# Reading the interface between a minibinder and SdhE

The starting design is a 71-residue minibinder that lays two helices against its target, the FAD assembly factor SdhE from Rhodospirillales.

Target sequence: MDAKRKRLLFHCTHMGMKENDVIFGDFAQAHLMDLSDQQVEALEVLLKNNDLDLFKWVMGKAPVPPEWDTDLMKRLQTFALEAKDA

Starting binder: QIQLSRRARRALRLIRRILRNLREREERERREGREGSEEERRYRRSSERAIRILREVFLEFYREDLARALA

This is the structural model for those sequences.
């Protein structure tokens, strides 16, 4: 795993809210090797947003601003539902 | 009968994940002789706070789901 992806994984697991560490950390561990370099960069940029805002967007508590309502955001929202909990 | 929305199920799933993580961590720290340390109390408080927040998020989603079904 390259340095860029190692740095992203560390970031996703050390955000500042336990909720986000789990959401983004689980996502990164599941998909980091499947993301293009462009998608890795996009995620790093997304993570610069306020932790509470990120939480609300992914959880569906607040609408996602158009500038952040990307395919990446949609993948994050879908991933949060992905675990089989039947 | 009200089916839970995707976002309500998302909140419950996250609660379960945090509880599982807490249980697994506490078992590990007990095995390694660090049970009851300040770091472990901080980790537990952080987990409990997150669960409290997620419980409120779930209840909000559930109330909205119920209101929608009754309209």
């Amino acid at each position: 795993m390259d340095a860029k992806r190692k740095r992203l994984l560390f970031h996703c697991t050390h955000m500042g809210m336990k909720e986000n560490d789990v959401i983004f950390g689980d996502f990164a561990q599941a998909h980091l090797m499947d993301l293009s370099d462009q998608q890795v960069e996009a995620l790093e940029v997304l993570l610069k947003n306020n932790d509470l805002d990120l939480f609300k967007w992914v959880m569906g508590k607040a609408p996602v601003p158009p500038e952040w309502d990307t395919d990446l955001m949609k993948r994050l929202q879908t991933f949060a539902l992905e675990a089989k909990d039947a | 009968q009200i089916q839970l929305s995707r976002r309500a199920r998302r909140a419950l799933r996250l609660i379960r994940r945090i509880l599982r993580n807490l249980r697994e961590r506490e078992e590990r720290e007990r095995r390694e002789g660090r049970e009851g340390s300040e770091e472990e109390r901080r980790y537990r408080r952080s987990s409990e706070r997150a669960i409290r927040i997620l419980r409120e998020v779930f209840l909000e989603f559930y109330r909205e789901d119920l209101a929608r079904a009754l309209a």

On binder helix 1, Leu14 rests against target Glu19, Val22, Ile23 and Met59, while Arg17 pairs with target Asp26. Helix 2 runs past target Lys18, Glu19, Phe55 and Lys61.

Every structure and binding outcome here is computed, not measured. Each design makes one binder mutation in the incumbent, the best design so far, and is compared with it.

## p.Glu60His

Q: What would you expect p.Glu60His to do to binding?

A: Probably weaken it greatly. Binder Glu60, on helix 2, forms a salt bridge with target Lys61. Histidine lacks the negative charge, which may explain why no reliable placement emerges.

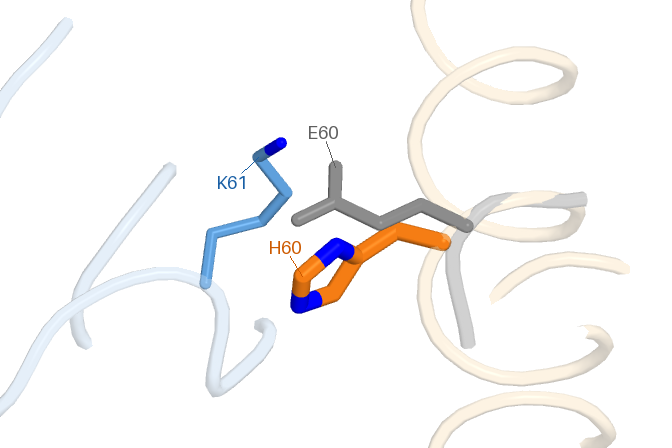
p.Glu60His overlaid on the earlier pose near target Lys61, with the old side chain gray, the new orange and target residues blue. These views use one predicted model apiece and draw its polar contacts as dashes; a bond that most other predictions lack is treated as absent in the text.

## p.Asn21Asp

Q: Would p.Asn21Asp make the binder worse or better?

A: Better, as predicted, so it joins the incumbent. Asn21, on helix 1, grazes target Val22, and aspartate makes no lasting contact. Binder Arg7 gains a hydrogen bond to the target Gly60 backbone, while Arg13 leaves target Ala83. Any benefit seems indirect.

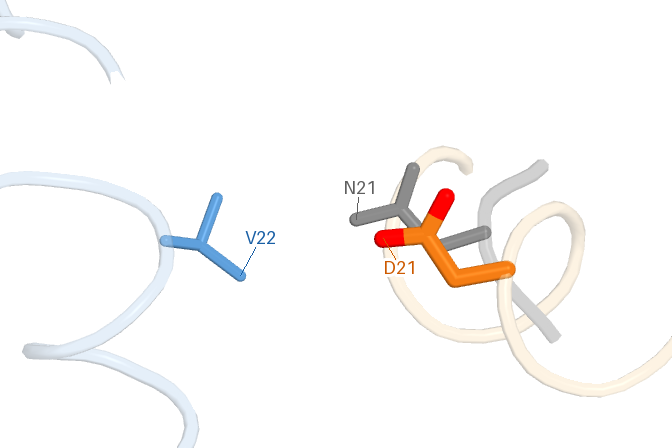
p.Asn21Asp near target Val22.

## p.Ala11Val

Q: Gain, loss or no change from p.Ala11Val?

A: A large predicted loss. Both side chains only brush target Met59 from helix 1, but binder Leu14 loses Met59, Ser47 loses target Lys18, and Phe61 loses target Lys61. The branched valine may nudge the helices out of place.

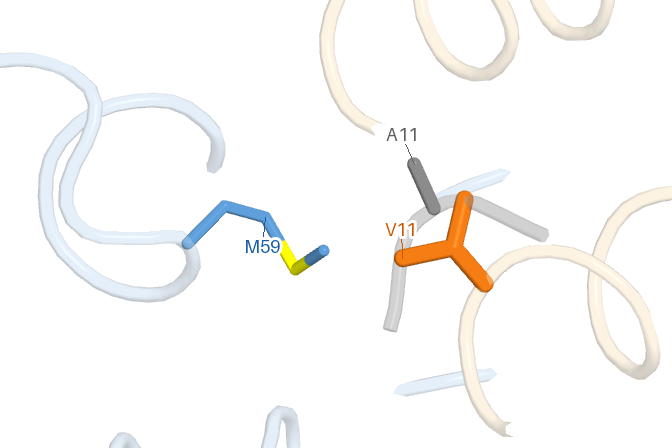
p.Ala11Val near target Met59.

## p.Ser47Trp

Q: How do you expect p.Ser47Trp to affect binding?

A: It probably weakens it severely. Ser47, on helix 2, hydrogen-bonds to target Lys18. Tryptophan replaces that small hydroxyl with a bulky ring that may not fit, and the binder's position becomes uncertain.

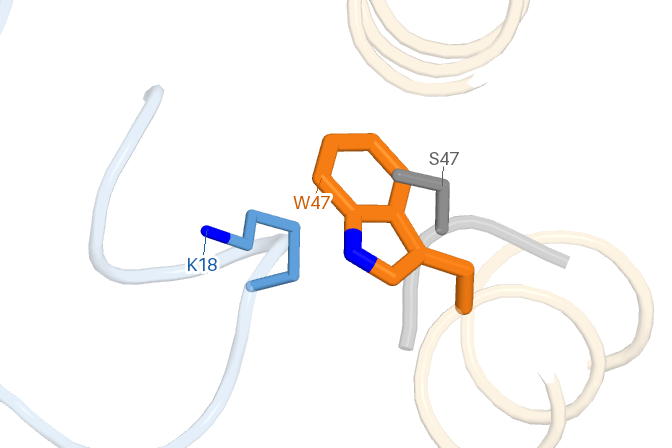
p.Ser47Trp near target Lys18.

## p.Ala50Thr

Q: Is binding better or worse with p.Ala50Thr?

A: Much worse in the prediction. Ala50 sits on helix 2 against target Glu19. With threonine no convincing complex forms, suggesting little room beyond a methyl group.

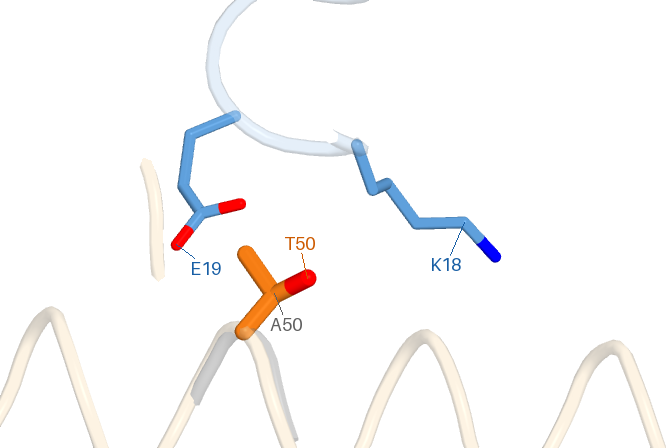
p.Ala50Thr overlaid on the earlier pose, with target Lys18 and Glu19.

## p.Tyr43Lys

Q: Does p.Tyr43Lys bring a gain, a loss or neither?

A: A heavy computed loss. Tyr43, on helix 2, lies against target Lys18. Lysine removes the ring and brings like charges together, plausibly why the binder finds no dependable position.

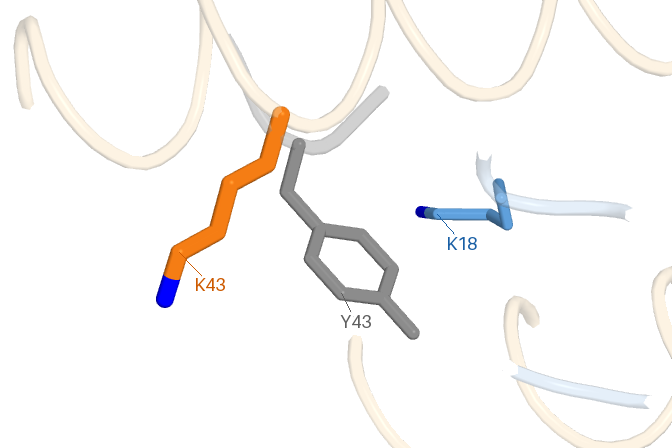
p.Tyr43Lys overlaid on the earlier pose, with target Lys18.

## p.Ser47Gln

Q: What should p.Ser47Gln do to binding strength?

A: Probably reduce it sharply. Glutamine could in principle keep serine's hydrogen bond to target Lys18, yet no trustworthy arrangement appears. Polarity alone seems insufficient here.

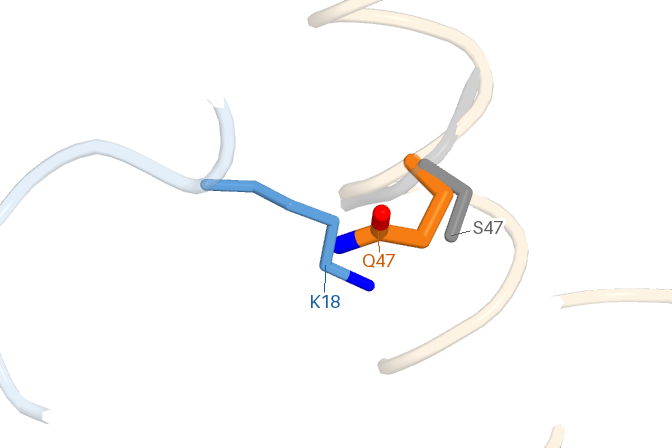
p.Ser47Gln overlaid on the earlier pose, with target Lys18.

## p.Val57Thr

Q: Would p.Val57Thr help or hurt?

A: It is predicted to help, and is carried forward. Val57, on helix 2, touches target Phe55 and Lys61. Threonine keeps a similar shape and the Lys61 contact, adding a hydrogen bond to that lysine. It gives up Phe55, which binder Ile53 now meets. A hydroxyl appears to suit this partly polar spot.

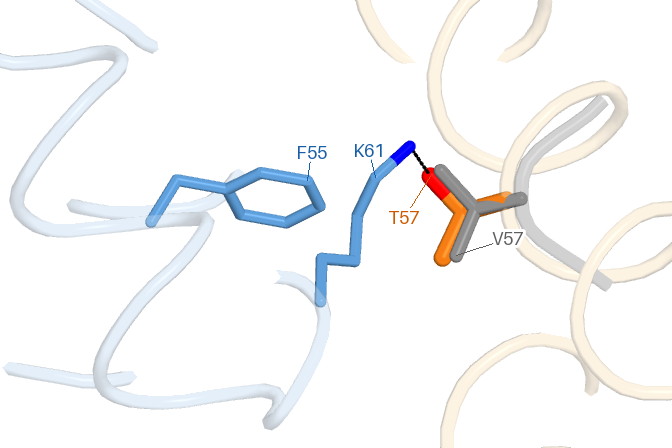
p.Val57Thr with target Phe55 and Lys61.

## p.Ser46Arg

Q: Gain, loss or no change from p.Ser46Arg?

A: A predicted gain, giving a new incumbent. Ser46, on helix 2, hardly reaches target Lys18, whereas the long, positive arginine forms a salt bridge with target Asp21, the likely benefit. Around Lys18, binder Tyr43 switches from packing to hydrogen bonding, Ala50 gains contact, and Ser47 loses its hydrogen bond.

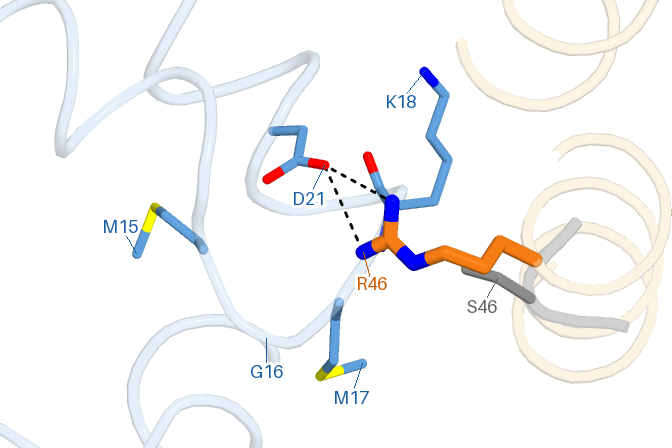
p.Ser46Arg with target Met15, Gly16, Met17, Lys18 and Asp21.

## p.Ser47Ala

Q: What would you expect from p.Ser47Ala?

A: Probably far weaker binding. Ser47 now only skims target Lys18, yet alanine leaves the complex poorly defined. Larger and smaller replacements both fare badly, so serine's size and hydroxyl may matter together, though the contacts do not show how.

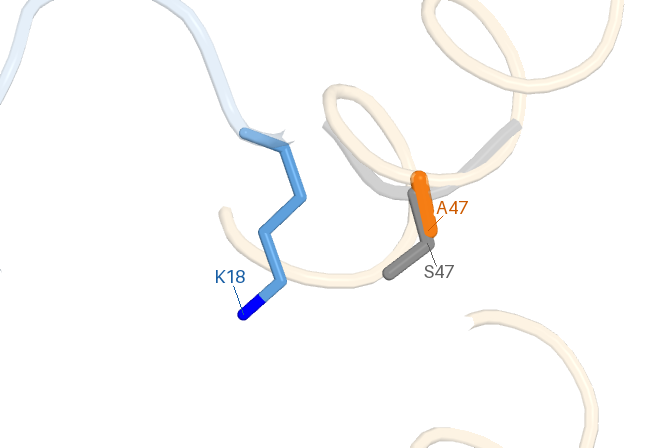
p.Ser47Ala overlaid on the earlier pose, with target Lys18.

## p.Arg10Ile

Q: Would p.Arg10Ile leave the binder worse or better?

A: Worse, by computation. Arg10, on helix 1, rests against target Met59 and Ala80. Isoleucine keeps Met59 and trades Ala80 for Leu81. Those neighbors suit a hydrophobic residue, so its rigid, branched shape may be the problem.

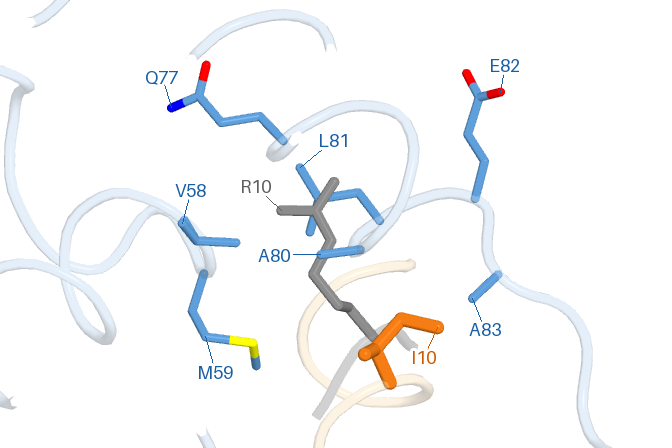
p.Arg10Ile with target residues including Met59, Ala80 and Leu81.

## p.Tyr43His

Q: Gain, loss or neither from p.Tyr43His?

A: A predicted loss. Histidine retains tyrosine's hydrogen bond to target Lys18, and binder Asp21 even gains a salt bridge to that lysine. The contacts leave the decline unexplained, although tyrosine's larger ring may fit better.

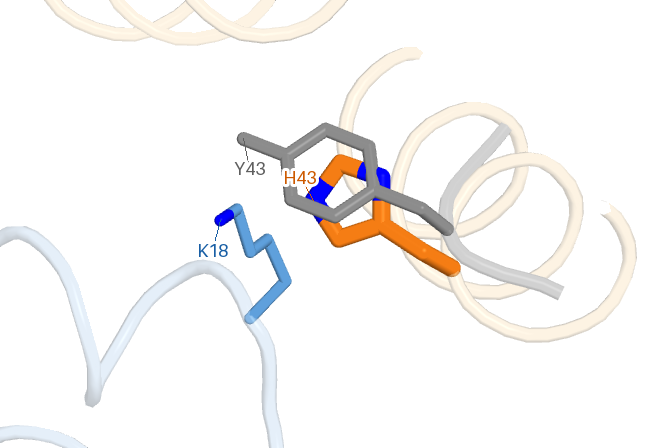
p.Tyr43His near target Lys18.

## p.Phe61Tyr

Q: How should binding respond to p.Phe61Tyr?

A: It probably weakens a great deal. Phe61, on helix 2, nestles against target Met59, Gly60 and Lys61. With tyrosine the binder docks differently, and the new residue contacts and hydrogen-bonds to target Glu19 and the Lys18 backbone. The original site may not accommodate the extra hydroxyl.

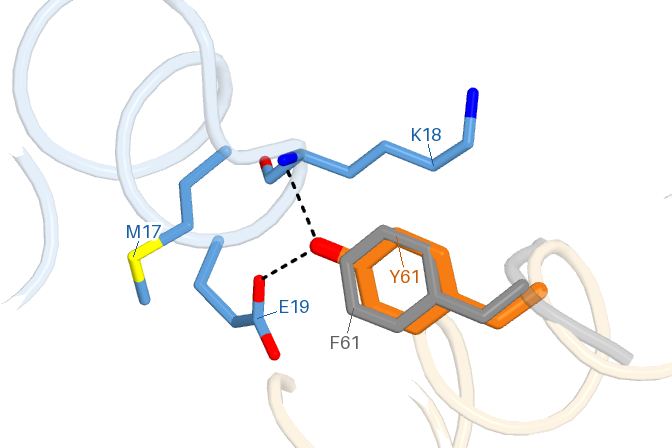
p.Phe61Tyr with target Met17, Lys18 and Glu19, the old binder overlaid on the new pose.

## p.Leu14Ile

Q: Better or worse with p.Leu14Ile?

A: Predicted to be worse. From helix 1, Leu14 covers target Val22, Ile23 and Met59. Isoleucine is just as hydrophobic but branches nearer the backbone and loses Met59, so shape seems to count.

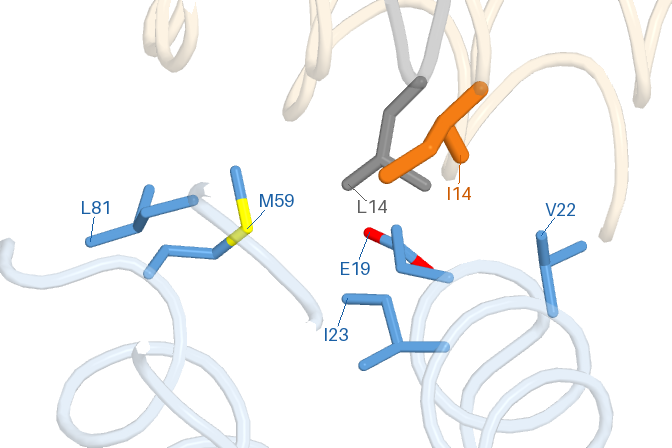
p.Leu14Ile with target residues including Val22, Ile23 and Met59.

## p.Arg7His

Q: Is p.Arg7His a gain, a loss or no change?

A: A large computed loss. Arg7, on helix 1, hydrogen-bonds to the target Gly60 backbone. The shorter histidine leans on target Leu81 instead, and binder Arg46 ends up near the like-charged target Lys18. Both shifts may contribute.

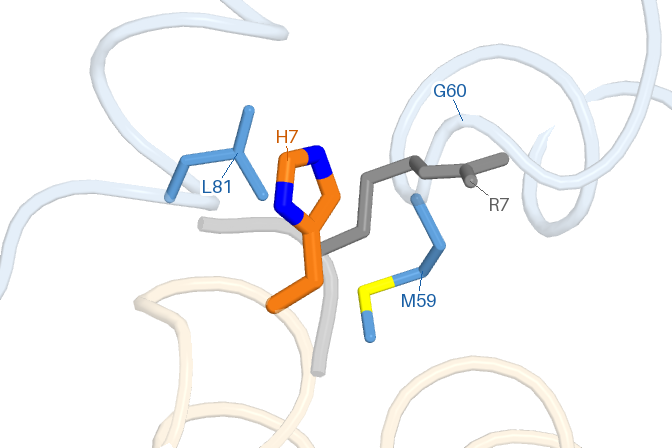
p.Arg7His with target Met59, Gly60 and Leu81.

## p.Ala50His

Q: What do you expect p.Ala50His to do?

A: Probably weaken binding drastically. Ala50 now tucks against target Lys18 and Glu19. Histidine, like threonine, yields no credible placement, again suggesting a tight space.

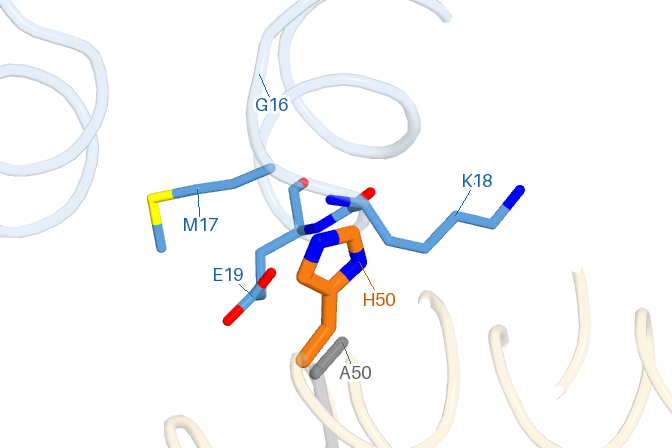
p.Ala50His overlaid on the earlier pose, with target Gly16, Met17, Lys18 and Glu19.

## p.Arg10Ala

Q: Would p.Arg10Ala make binding worse or better?

A: Better in the prediction, and it is kept. Alanine gives up arginine's contacts with target Met59 and Ala80 and touches Leu81, while binder Arg13 gains a hydrogen bond to the Ala80 backbone. Isoleucine also reaches Leu81 without benefit, so alanine's small size may be what lets the helix settle.

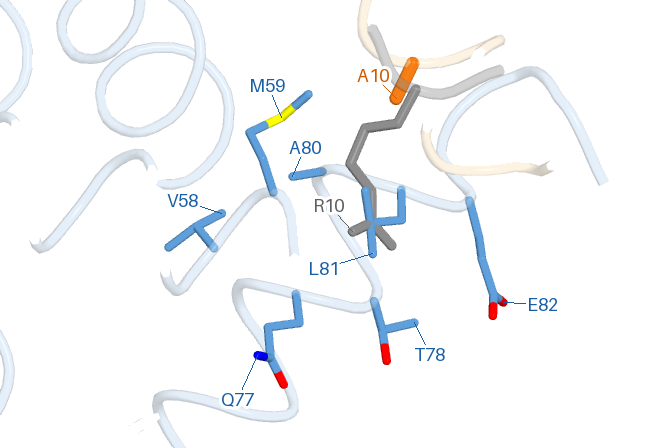
p.Arg10Ala with target residues including Met59, Ala80 and Leu81.

## The resulting binder

The best design is p.Arg10Ala/p.Asn21Asp/p.Ser46Arg/p.Val57Thr. It is predicted to bind far better than the start, with a confidently modelled interface.

Final binder: QIQLSRRARAALRLIRRILRDLREREERERREGREGSEEERRYRRRSERAIRILRETFLEFYREDLARALA

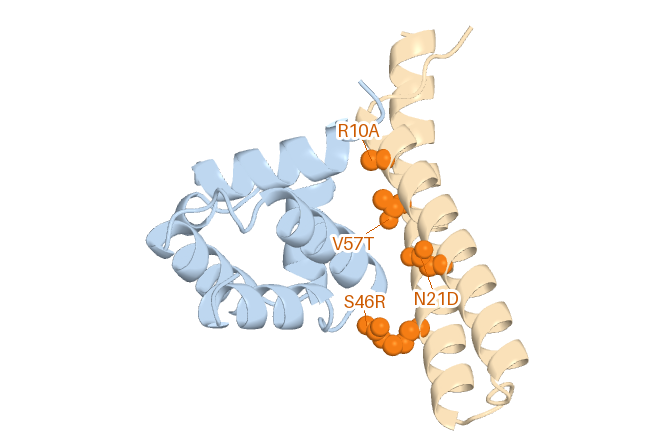
The final complex, with the target pale blue, the binder pale orange and side chains that differ from the start as orange spheres.

## What SdhE wants from a binder

On helix 1, the predictions favor leucine at position 14 against target Val22, Ile23 and Met59, small alanines at 10 and 11, and arginine at 7 reaching the target Gly60 backbone. Aspartate is preferred at 21, without a steady contact. Binder Arg6, Arg13 and Arg17 pair with target Glu82, Asp85 and Asp26, though their importance is untested.

On helix 2, they favor Tyr43, Ser47 and Ala50 around target Lys18, with Arg46 reaching target Asp21. Target Lys61 is best met by binder Thr57's hydroxyl, Glu60's negative charge and Phe61's nonpolar ring, while Ile53 and Leu54 cover target Phe55.

The predictions argue against added bulk at binder positions 11 and 50, isoleucine at 10 or 14, lysine or histidine at 43, replacing Ser47, shortening Arg7, neutralizing Glu60 and adding a hydroxyl to Phe61.